The starting design was an antibody Fv modelled against signal peptidase I from Candidatus Spechtbacteria, possibly a single domain of that protein.

Target sequence: MAWKLSPIFKYTVRGNSMEPTFFEGDSVIVNRLAYLFKKPKKNDVIILKYPKNKKREIMKRIQRVTHKSYFLVGDNVIQSTDSRHFGLVQKESIIGKVTEN

Starting design: VH: EVQLQESGPSLVKPSQTLSLTCSVTGDSISSGAWSWIRKFPGNKLEYMGYIKLFGRTSYHPSLKSRISITRDTSKNQYYLQLNSVTTEDTATYYCASVLEFVWGAGTTVTVSS VL: DIVLTQSPATLSVTPGDSVSLSCRASQSVLSNLHWYQQKSHESPRLLIKYASILESGIPSRFSGSGSGTDFTLSINSVETEDFGMYFCQQQRKRPFTFGGGTKLEIK

Predicted starting complex, target first:
Amino acid sequence: MAWKLSPIFKYTVRGNSMEPTFFEGDSVIVNRLAYLFKKPKKNDVIILKYPKNKKREIMKRIQRVTHKSYFLVGDNVIQSTDSRHFGLVQKESIIGKVTEN
Amino acid sequence: EVQLQESGPSLVKPSQTLSLTCSVTGDSISSGAWSWIRKFPGNKLEYMGYIKLFGRTSYHPSLKSRISITRDTSKNQYYLQLNSVTTEDTATYYCASVLEFVWGAGTTVTVSS
Amino acid sequence: DIVLTQSPATLSVTPGDSVSLSCRASQSVLSNLHWYQQKSHESPRLLIKYASILESGIPSRFSGSGSGTDFTLSINSVETEDFGMYFCQQQRKRPFTFGGGTKLEIK
Repeated sequence: MAWKLSPIFKYTVRGNSMEPTFFEGDSVIVNRLAYLFKKPKKNDVIILKYPKNKKREIMKRIQRVTHKSYFLVGDNVIQSTDSRHFGLVQKESIIGKVTEN
Repeated sequence: EVQLQESGPSLVKPSQTLSLTCSVTGDSISSGAWSWIRKFPGNKLEYMGYIKLFGRTSYHPSLKSRISITRDTSKNQYYLQLNSVTTEDTATYYCASVLEFVWGAGTTVTVSS
Repeated sequence: DIVLTQSPATLSVTPGDSVSLSCRASQSVLSNLHWYQQKSHESPRLLIKYASILESGIPSRFSGSGSGTDFTLSINSVETEDFGMYFCQQQRKRPFTFGGGTKLEIK
């Protein structure tokens, strides 16, 4: 139920798409409310619903903002499936901002 | 466009702490990953460690007991402290961006009495 | 630690020759291997990132290939400004490591 969702939560990194910034098994804190009154911006690290499977959550960096759409790239450029593959994402796909690990 | 510049003493006595500063321009240090690397006489390179988002660090295991990498995001600077130096710590020290692959000019530090 | 072994240690060539420099990793680094050039009294300069991606501003005579454990830096028609040290570096597993280098020198 939506009223039971914590405004912040712990996320465990899976895979290697954000190396060397984050490695598999690293824990980070995610703020669900980060973008309630602020727009996502370049270099923010975010958790989002994977466009091709909305049951899966992934971590990426905002490389650029185009209008109200976001181009995402993993820090491990060669090992990341990101906007180079699935295109721009909308703010509604963003679960939250990584604010600590 | 990212530029890095090391600063600090060129001579440090054994058992003292080596302290270096890296000044960064052209990008904010709060969003990336920022490293210290050293080159020994004889051209051997060692990746000492880096500082990343939220001030989290990763250090070379052989240095973990005496290294500290810190930052001041308001000054856009990050720092190396290496405690209890010996003559074997004589090297050229570089700061470098991890994600942009840009290096500073380097600063030579000699550890000698 | 992942050991990167570069060979040969020294390579003596005449300008115009084409050369290949080897970097071998003790375990797979996938494609997270980078090549640097360092000339005397200069800081290292990135040539190739992620095994095969040529850095902007680097002459096209430089190229990289390989994945996993075996990597090659190739220089077609060496020029006089190419002499110096060449290092490979891996960023797949901590601690990140460098190879011992290959010195490219004039014959």

All structures and binding outcomes were predicted by computation, and none was measured. Numbering is sequential along each chain. Binder residues are labelled VH or VL, and unlabelled residues are the target's.

The Fv sat across several target loops and adjoining strands. In CDR-H1, VH Ser31 packed against Asn43 and formed a backbone hydrogen bond with Arg61. CDR-H2 reached from Pro20 and Thr21 to the target's C-terminus, while VH Leu99 in CDR-H3 rested on Pro20 and Asp75. CDR-L1 and CDR-L2 covered the Asn76–Ile78 loop, and CDR-L3 met Glu19, Pro20 and Phe23. Each mutant was built on and compared with the reference, the best design so far.

For VH L53R + VH L99V + VL Y50F, the bottom line was much poorer predicted binding. In the reference, VH Leu53 lay against Phe22 and Val45, VH Leu99 against Pro20 and Asp75, and VL Tyr50 against Val77 and Ile78. The mutant could not be placed reliably. A charge facing the hydrophobic Phe22 and Val45 was a plausible liability, but the changes were not separated.

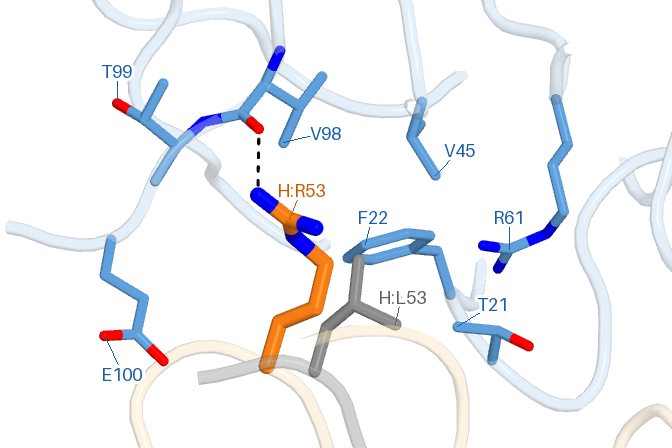
VH L53R near target Phe22 and Val45, with the old side chain gray, the new one orange and target residues blue. Each close-up shows one of several predicted models, with close polar atoms joined by dashes; only those that persist from model to model count as bonds in the text.

Mutant VH S31N + VL Y50L + VL R92Y was predicted to bind far more loosely than the reference. It altered the serine beside Asn43 and Arg61, the ring over Val77 and Ile78, and the arginine paired with Glu19. With no dependable pose, the loss could not be traced to any one site.

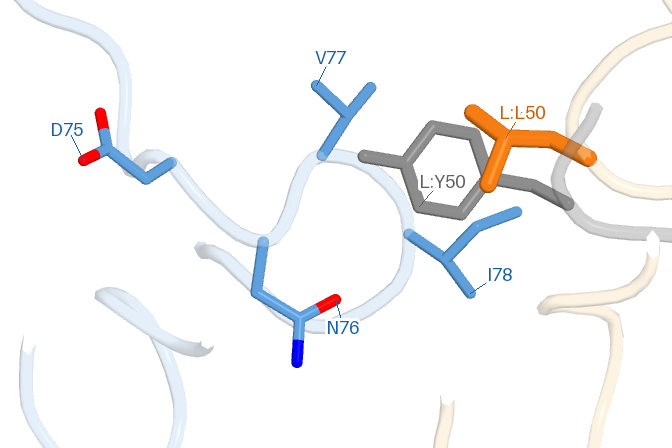
VL Y50L beside target Asp75, Asn76, Val77 and Ile78.

For VH R56Y, the computed call was worse. VH Arg56 had packed against the terminal Asn101 and hydrogen-bonded to it, including to its backbone. Tyrosine kept no steady target contact, suggesting that a flexible, positive side chain suited the chain end better than a rigid ring.

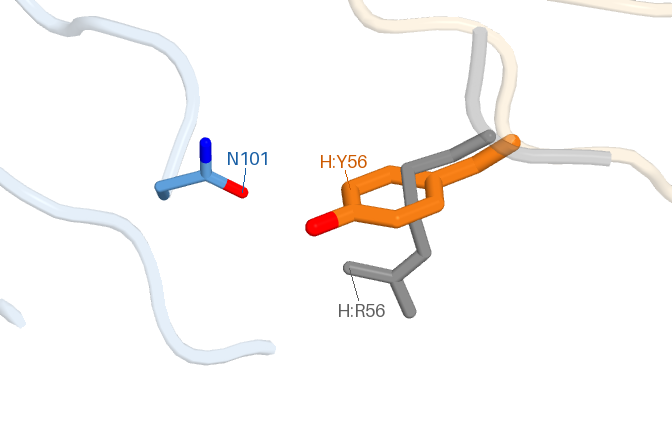
VH R56Y beside target Asn101.

VH Y50D + VH K52L + VH V98L probably impaired binding, according to the prediction. VH Asp50 lost the tyrosine's hydrogen bond to the Pro20 backbone. VH Leu52 still packed on Thr21 but gave up the lysine's hydrogen bond to that backbone and its salt bridge with Asp26. The VL Asn32 bond to Asn76 also disappeared. VH Leu98 met Pro20 more fully than valine had, apparently too little to offset the polar losses.

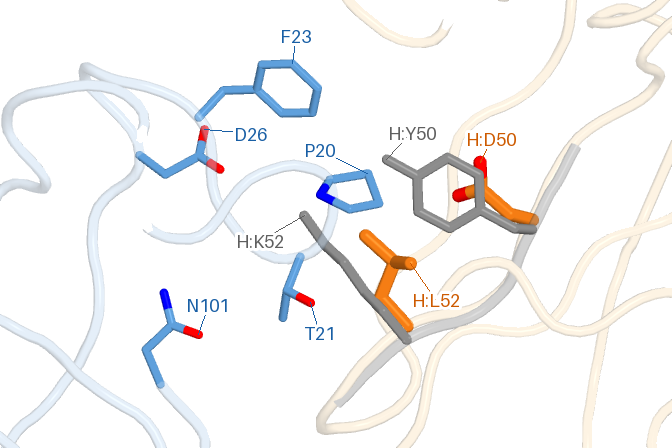
VH K52L and VH Y50D near target Pro20, Thr21 and Asp26.

Relative to the reference, VH S31R + VH F54L + VL S31V made the predicted interaction much weaker. The original residues had contacted Asn43 and Arg61, the Val98–Glu100 strand, and Ile78, respectively. The mutant's placement was too uncertain to show which contacts survived.

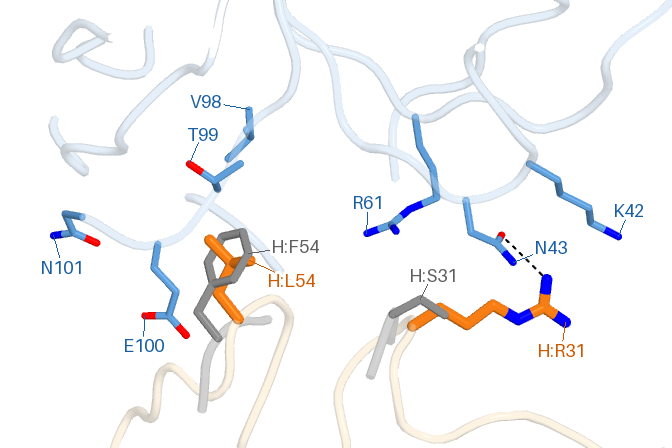
VH F54L and VH S31R with target Asn43, Arg61 and Val98 through Asn101.

Put simply, VL S31M was expected to leave the Fv holding the target about as tightly as before. Serine and methionine both packed against Ile78 in this CDR-L1 position, and the longer, greasier side chain found no further partner.

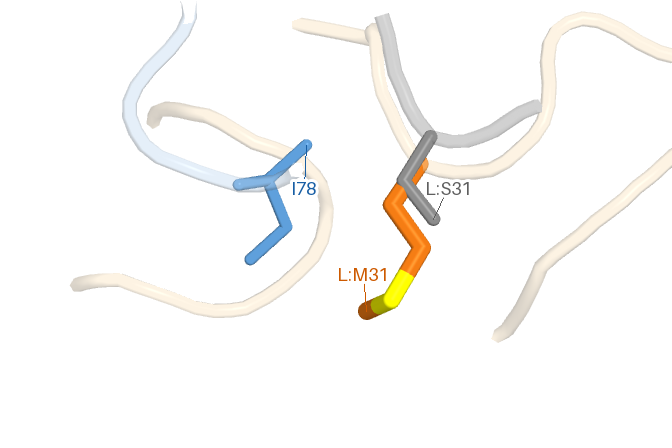
VL S31M beside target Ile78.

The bottom line on VH F54V was essentially unaffected predicted binding. Phenylalanine had covered Val98, Thr99 and Glu100. Valine retained Thr99 and Glu100, while neighbouring VH Leu53 picked up Val98, which may explain why the ring was dispensable. Neither this change nor VL S31M was kept.

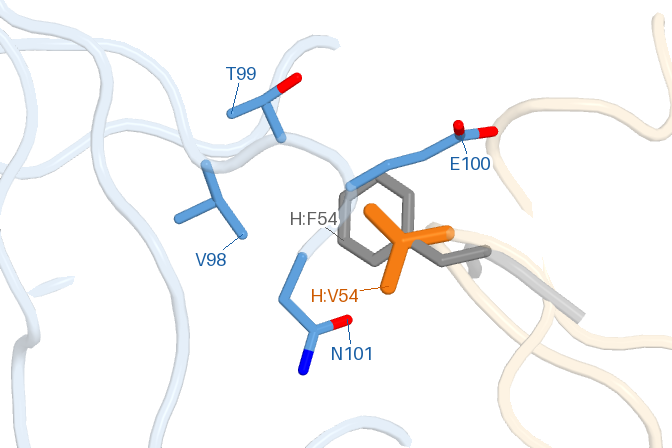
VH F54V against target Val98 through Asn101.

Mutant VH L53G + VH R56S + VL N32F was modelled as a far looser binder than the reference. It stripped away the side chain facing Phe22 and Val45, shortened the one reaching Asn101, and replaced the hydrogen-bonding partner of Asn76 with a nonpolar ring. No trustworthy pose emerged, and the individual costs remained unknown.

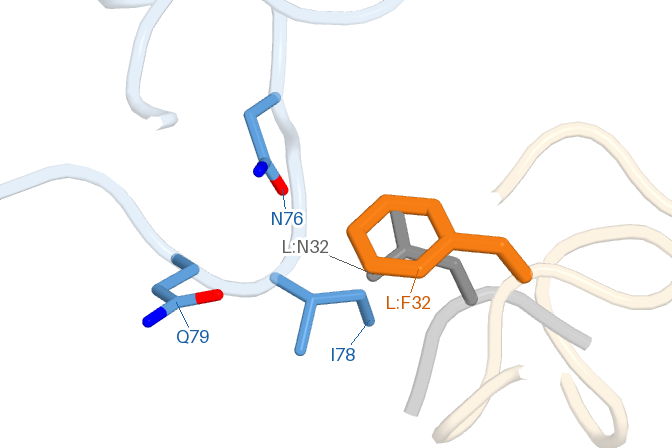
VL N32F near target Asn76, Ile78 and Gln79.

For VL N32Y + VL Y50F + VL R94V, the predicted verdict was worse. VL Tyr32 kept the hydrogen bond to Asn76 and added packing against Asn76, Ile78 and Gln79, while VL Phe50 still covered Val77 and Ile78. VH Tyr50 and VH Phe54 gained packing on Pro20 and Phe22, respectively. However, VL Val94 only grazed Phe23, where arginine had packed, and VL Phe96 lost Phe23 too. Uncovering that ring may have outweighed the gains.

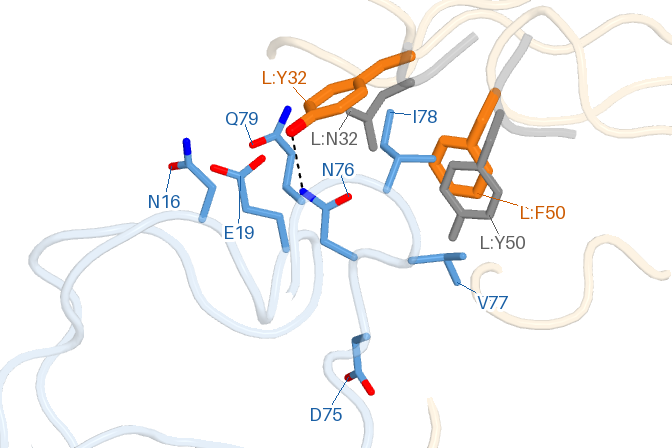
VL N32Y and VL Y50F along target Asp75 through Gln79.

VH L53Y was predicted to impair binding. Tyrosine preserved the leucine's packing on Phe22 and Val45, and added both packing on Val98 and a hydrogen bond to its backbone. The contacts did not explain the decline.

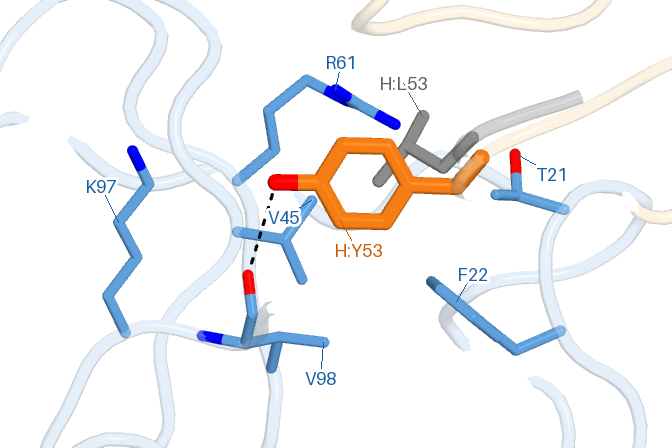
VH L53Y among target Phe22, Val45 and Val98.

Relative to the reference, VH L99M weakened the modelled interaction. Methionine met Pro20 and Asp75 as leucine had, but VH Ser31 lost Asn43 and Arg61, and VL Asn32 lost its bond to Asn76. New contacts formed between VH Arg56 and Val28 and between VL Arg94 and Asp26. This pattern suggested that the unbranched side chain shifted how the whole Fv was seated.

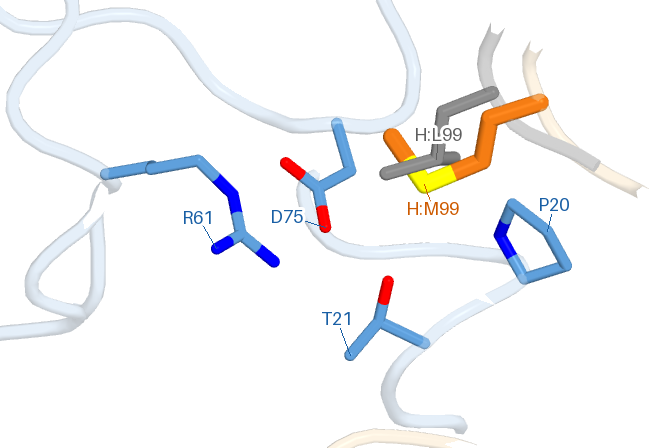
VH L99M near target Pro20, Thr21, Arg61 and Asp75.

In short, VH Y50L + VH F54Y + VL F96M was expected to loosen the Fv's hold. VH Tyr54 kept the packing along Val98–Glu100, but VH Leu50 could not replace the hydrogen bond to Pro20, and VL Met96 retained Pro20 while losing Phe23. The VH Ser31 bond to Arg61 also went. These losses may have outweighed new VL Gln91 packing on Pro20 and a salt bridge from VL Arg94 to Asp26.

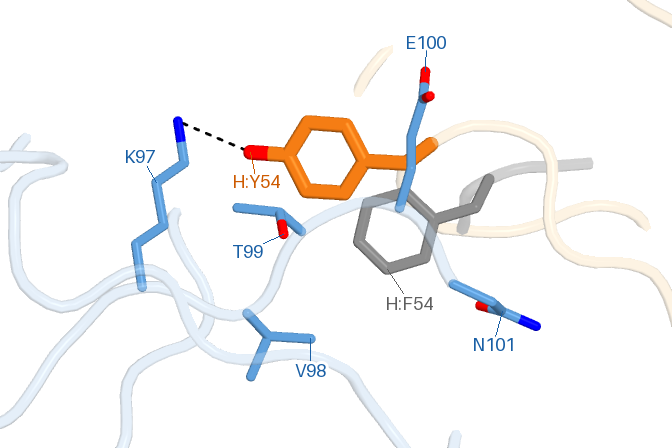
VH F54Y beside target Lys97 through Asn101.

For VH Y50Q + VH L99V + VL N32S, the upshot was much poorer predicted binding. VH Gln50 only brushed Pro20 instead of bonding to it. VH Val99 left Pro20 and barely reached Thr21 and Asp75, and VL Ser32 traded the Asn76 bond for a glancing contact with Glu19. The VH Ser31 bond to Arg61 and VH Lys52 packing on Thr21 were lost, although VL gained contacts with Ile78, Pro20 and Asp26. A loosened centre was a possible cause, but no single change could be blamed.

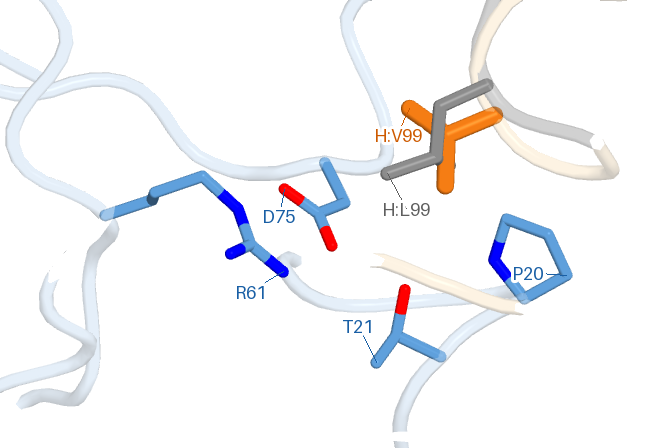
VH L99V near target Pro20, Thr21, Arg61 and Asp75.

Mutant VL R92H was predicted to be roughly on par with the reference and was not kept. Histidine replaced the salt bridge to Glu19 with a hydrogen bond. VL Asn32 switched its bond from Asn76 to Glu19, and VL Tyr50 packed against Asn76. The VH Tyr50 bond to Pro20 and VH Lys52 packing on Thr21 dropped out. Glu19 thus appeared to accept hydrogen-bonding partners in place of a full charge.

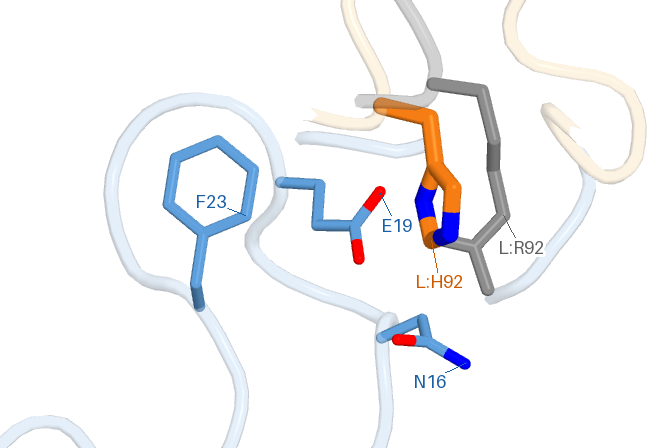
VL R92H near target Asn16, Glu19 and Phe23.

For VH S31R, the computed call was far worse. Arginine still packed against Asn43, but the backbone hydrogen bond with Arg61 was gone, as was the VL Asn32 bond to Asn76. Bulk and positive charge near Arg61 probably disturbed a close approach that serine allowed. This change could by itself have accounted for the poor result of the earlier triple mutant containing it.

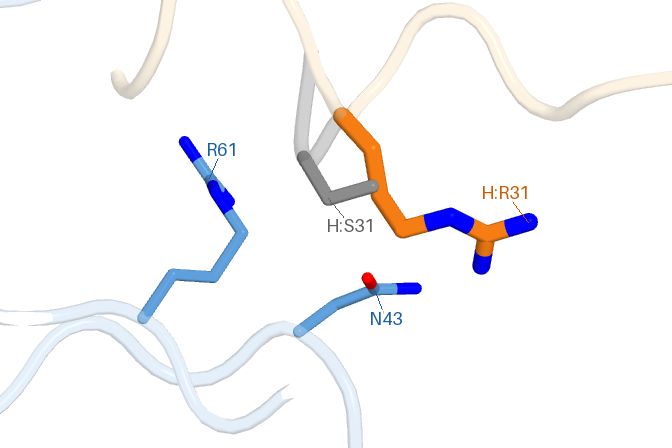
VH S31R beside target Asn43 and Arg61.

VH A33V probably improved binding, according to the prediction. Alanine at this CDR-H1 position had made no steady contact, whereas valine packed against Thr21, plausibly filling a small gap with its added methyl groups. The VH Tyr50 hydrogen bond to Pro20 was lost, so that bond appeared expendable. This mutant became the reference.

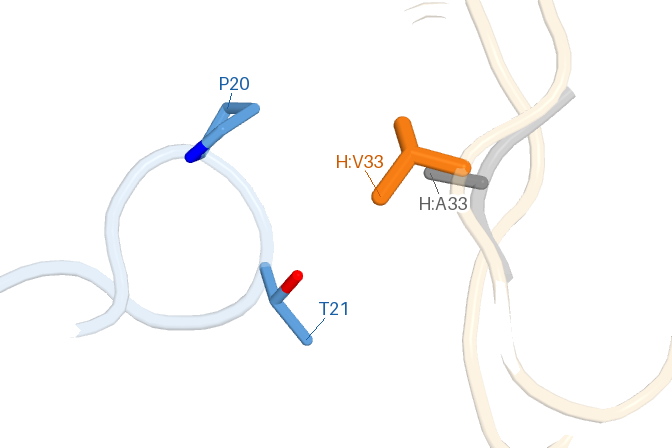
VH A33V beside target Pro20 and Thr21.

Relative to the new reference, VL N32S strengthened the predicted interaction. VL Asn32 now only skimmed Asn76, Ile78 and Gln79, and serine just brushed Asn76. The gains lay elsewhere: VL Tyr50 hydrogen-bonded to the Asp75 backbone, VL Ser31 packed on Ile78, and VH Val98 packed on Pro20, although VH Lys52 lost its packing on Thr21. The smaller residue may have let its neighbours settle closer. The same change had appeared in a far poorer triple mutant, so its value either depended on context or had been masked there. It was carried forward with VH A33V.

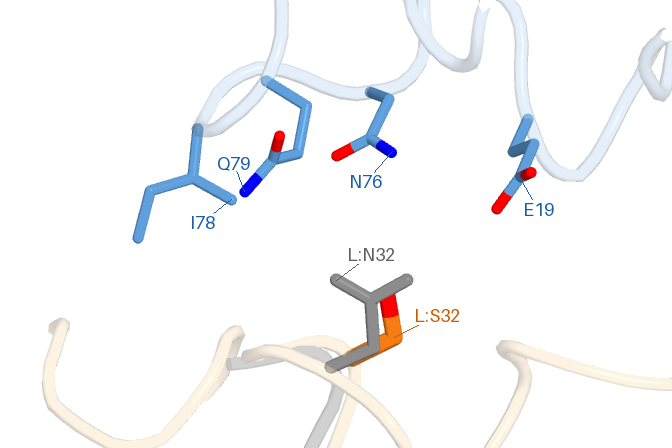
VL N32S near target Glu19, Asn76, Ile78 and Gln79.

Put simply, VH K52N + VH R56K + VH E100S was expected to make the Fv hold the target more tightly. VH Asn52 gave up the lysine's bonds to Thr21 and Asp26 and hydrogen-bonded to Asn101 instead. VH Lys56 packed against Asn101, which arginine had only grazed in this reference. Neither VH Glu100 nor VH Ser100 made steady contact. VL Arg94 took over the Asp26 salt bridge and VH Phe54 gained Phe22, while VL Ser31 lost Ile78. A firmer grip on the C-terminus was a plausible reason, though no change was isolated. All three were kept.

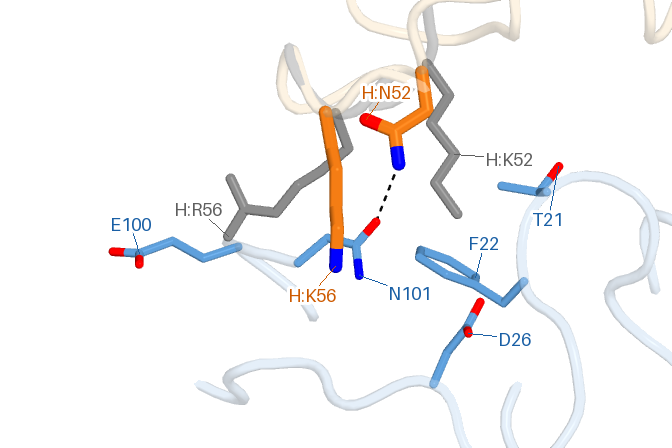
VH K52N and VH R56K with target Thr21, Phe22, Asp26, Glu100 and Asn101.

The best design overall was therefore VH A33V + VH K52N + VH R56K + VH E100S + VL N32S. It had a confidently modelled interface and was predicted to bind far better than the starting design.

Final design: VH: EVQLQESGPSLVKPSQTLSLTCSVTGDSISSGVWSWIRKFPGNKLEYMGYINLFGKTSYHPSLKSRISITRDTSKNQYYLQLNSVTTEDTATYYCASVLSFVWGAGTTVTVSS VL: DIVLTQSPATLSVTPGDSVSLSCRASQSVLSSLHWYQQKSHESPRLLIKYASILESGIPSRFSGSGSGTDFTLSINSVETEDFGMYFCQQQRKRPFTFGGGTKLEIK

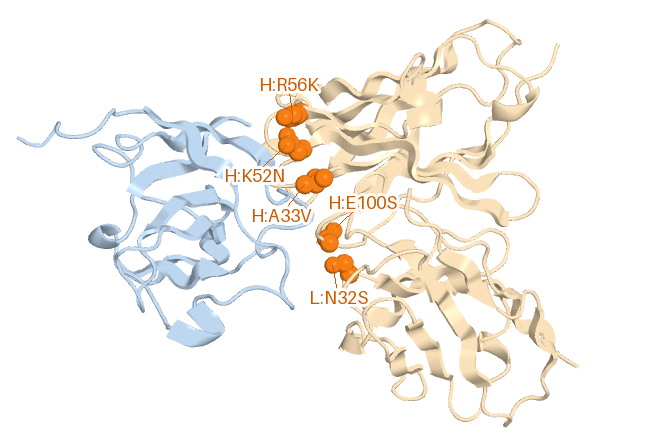
The final complex, with the target pale blue, the binder pale orange and side chains that differ from the start shown as orange spheres.

Overall, the predictions favored close, largely nonpolar packing around the target's Pro20–Phe23 loop. VH Val33 met Thr21, while VH Val98, VH Leu99, VL Gln91 and VL Phe96 surrounded Pro20, and VL Arg94 and VL Phe96 covered Phe23. Around this core, they favored a small residue at VH 31 beside Asn43 and Arg61, and an aromatic at VL 50 over Val77 and Ile78, with serine nearby at VL 32. The Val98–Glu100 strand accepted phenylalanine or valine at VH 54. Asn101 was served by asparagine and lysine at VH 52 and VH 56, Asp26 by a positive partner, and Glu19 by either a positive charge or a hydrogen-bond donor.

The predictions argued against arginine at VH 31, tyrosine at VH 53 or VH 56, and methionine at VH 99. Less certainly, because the changes came in groups, they also disfavored valine at VH 99 and uncovering Phe23. Extra contacts did not reliably help, and the favored designs combined modest changes in size with an intact VH Ser31 bond to Arg61.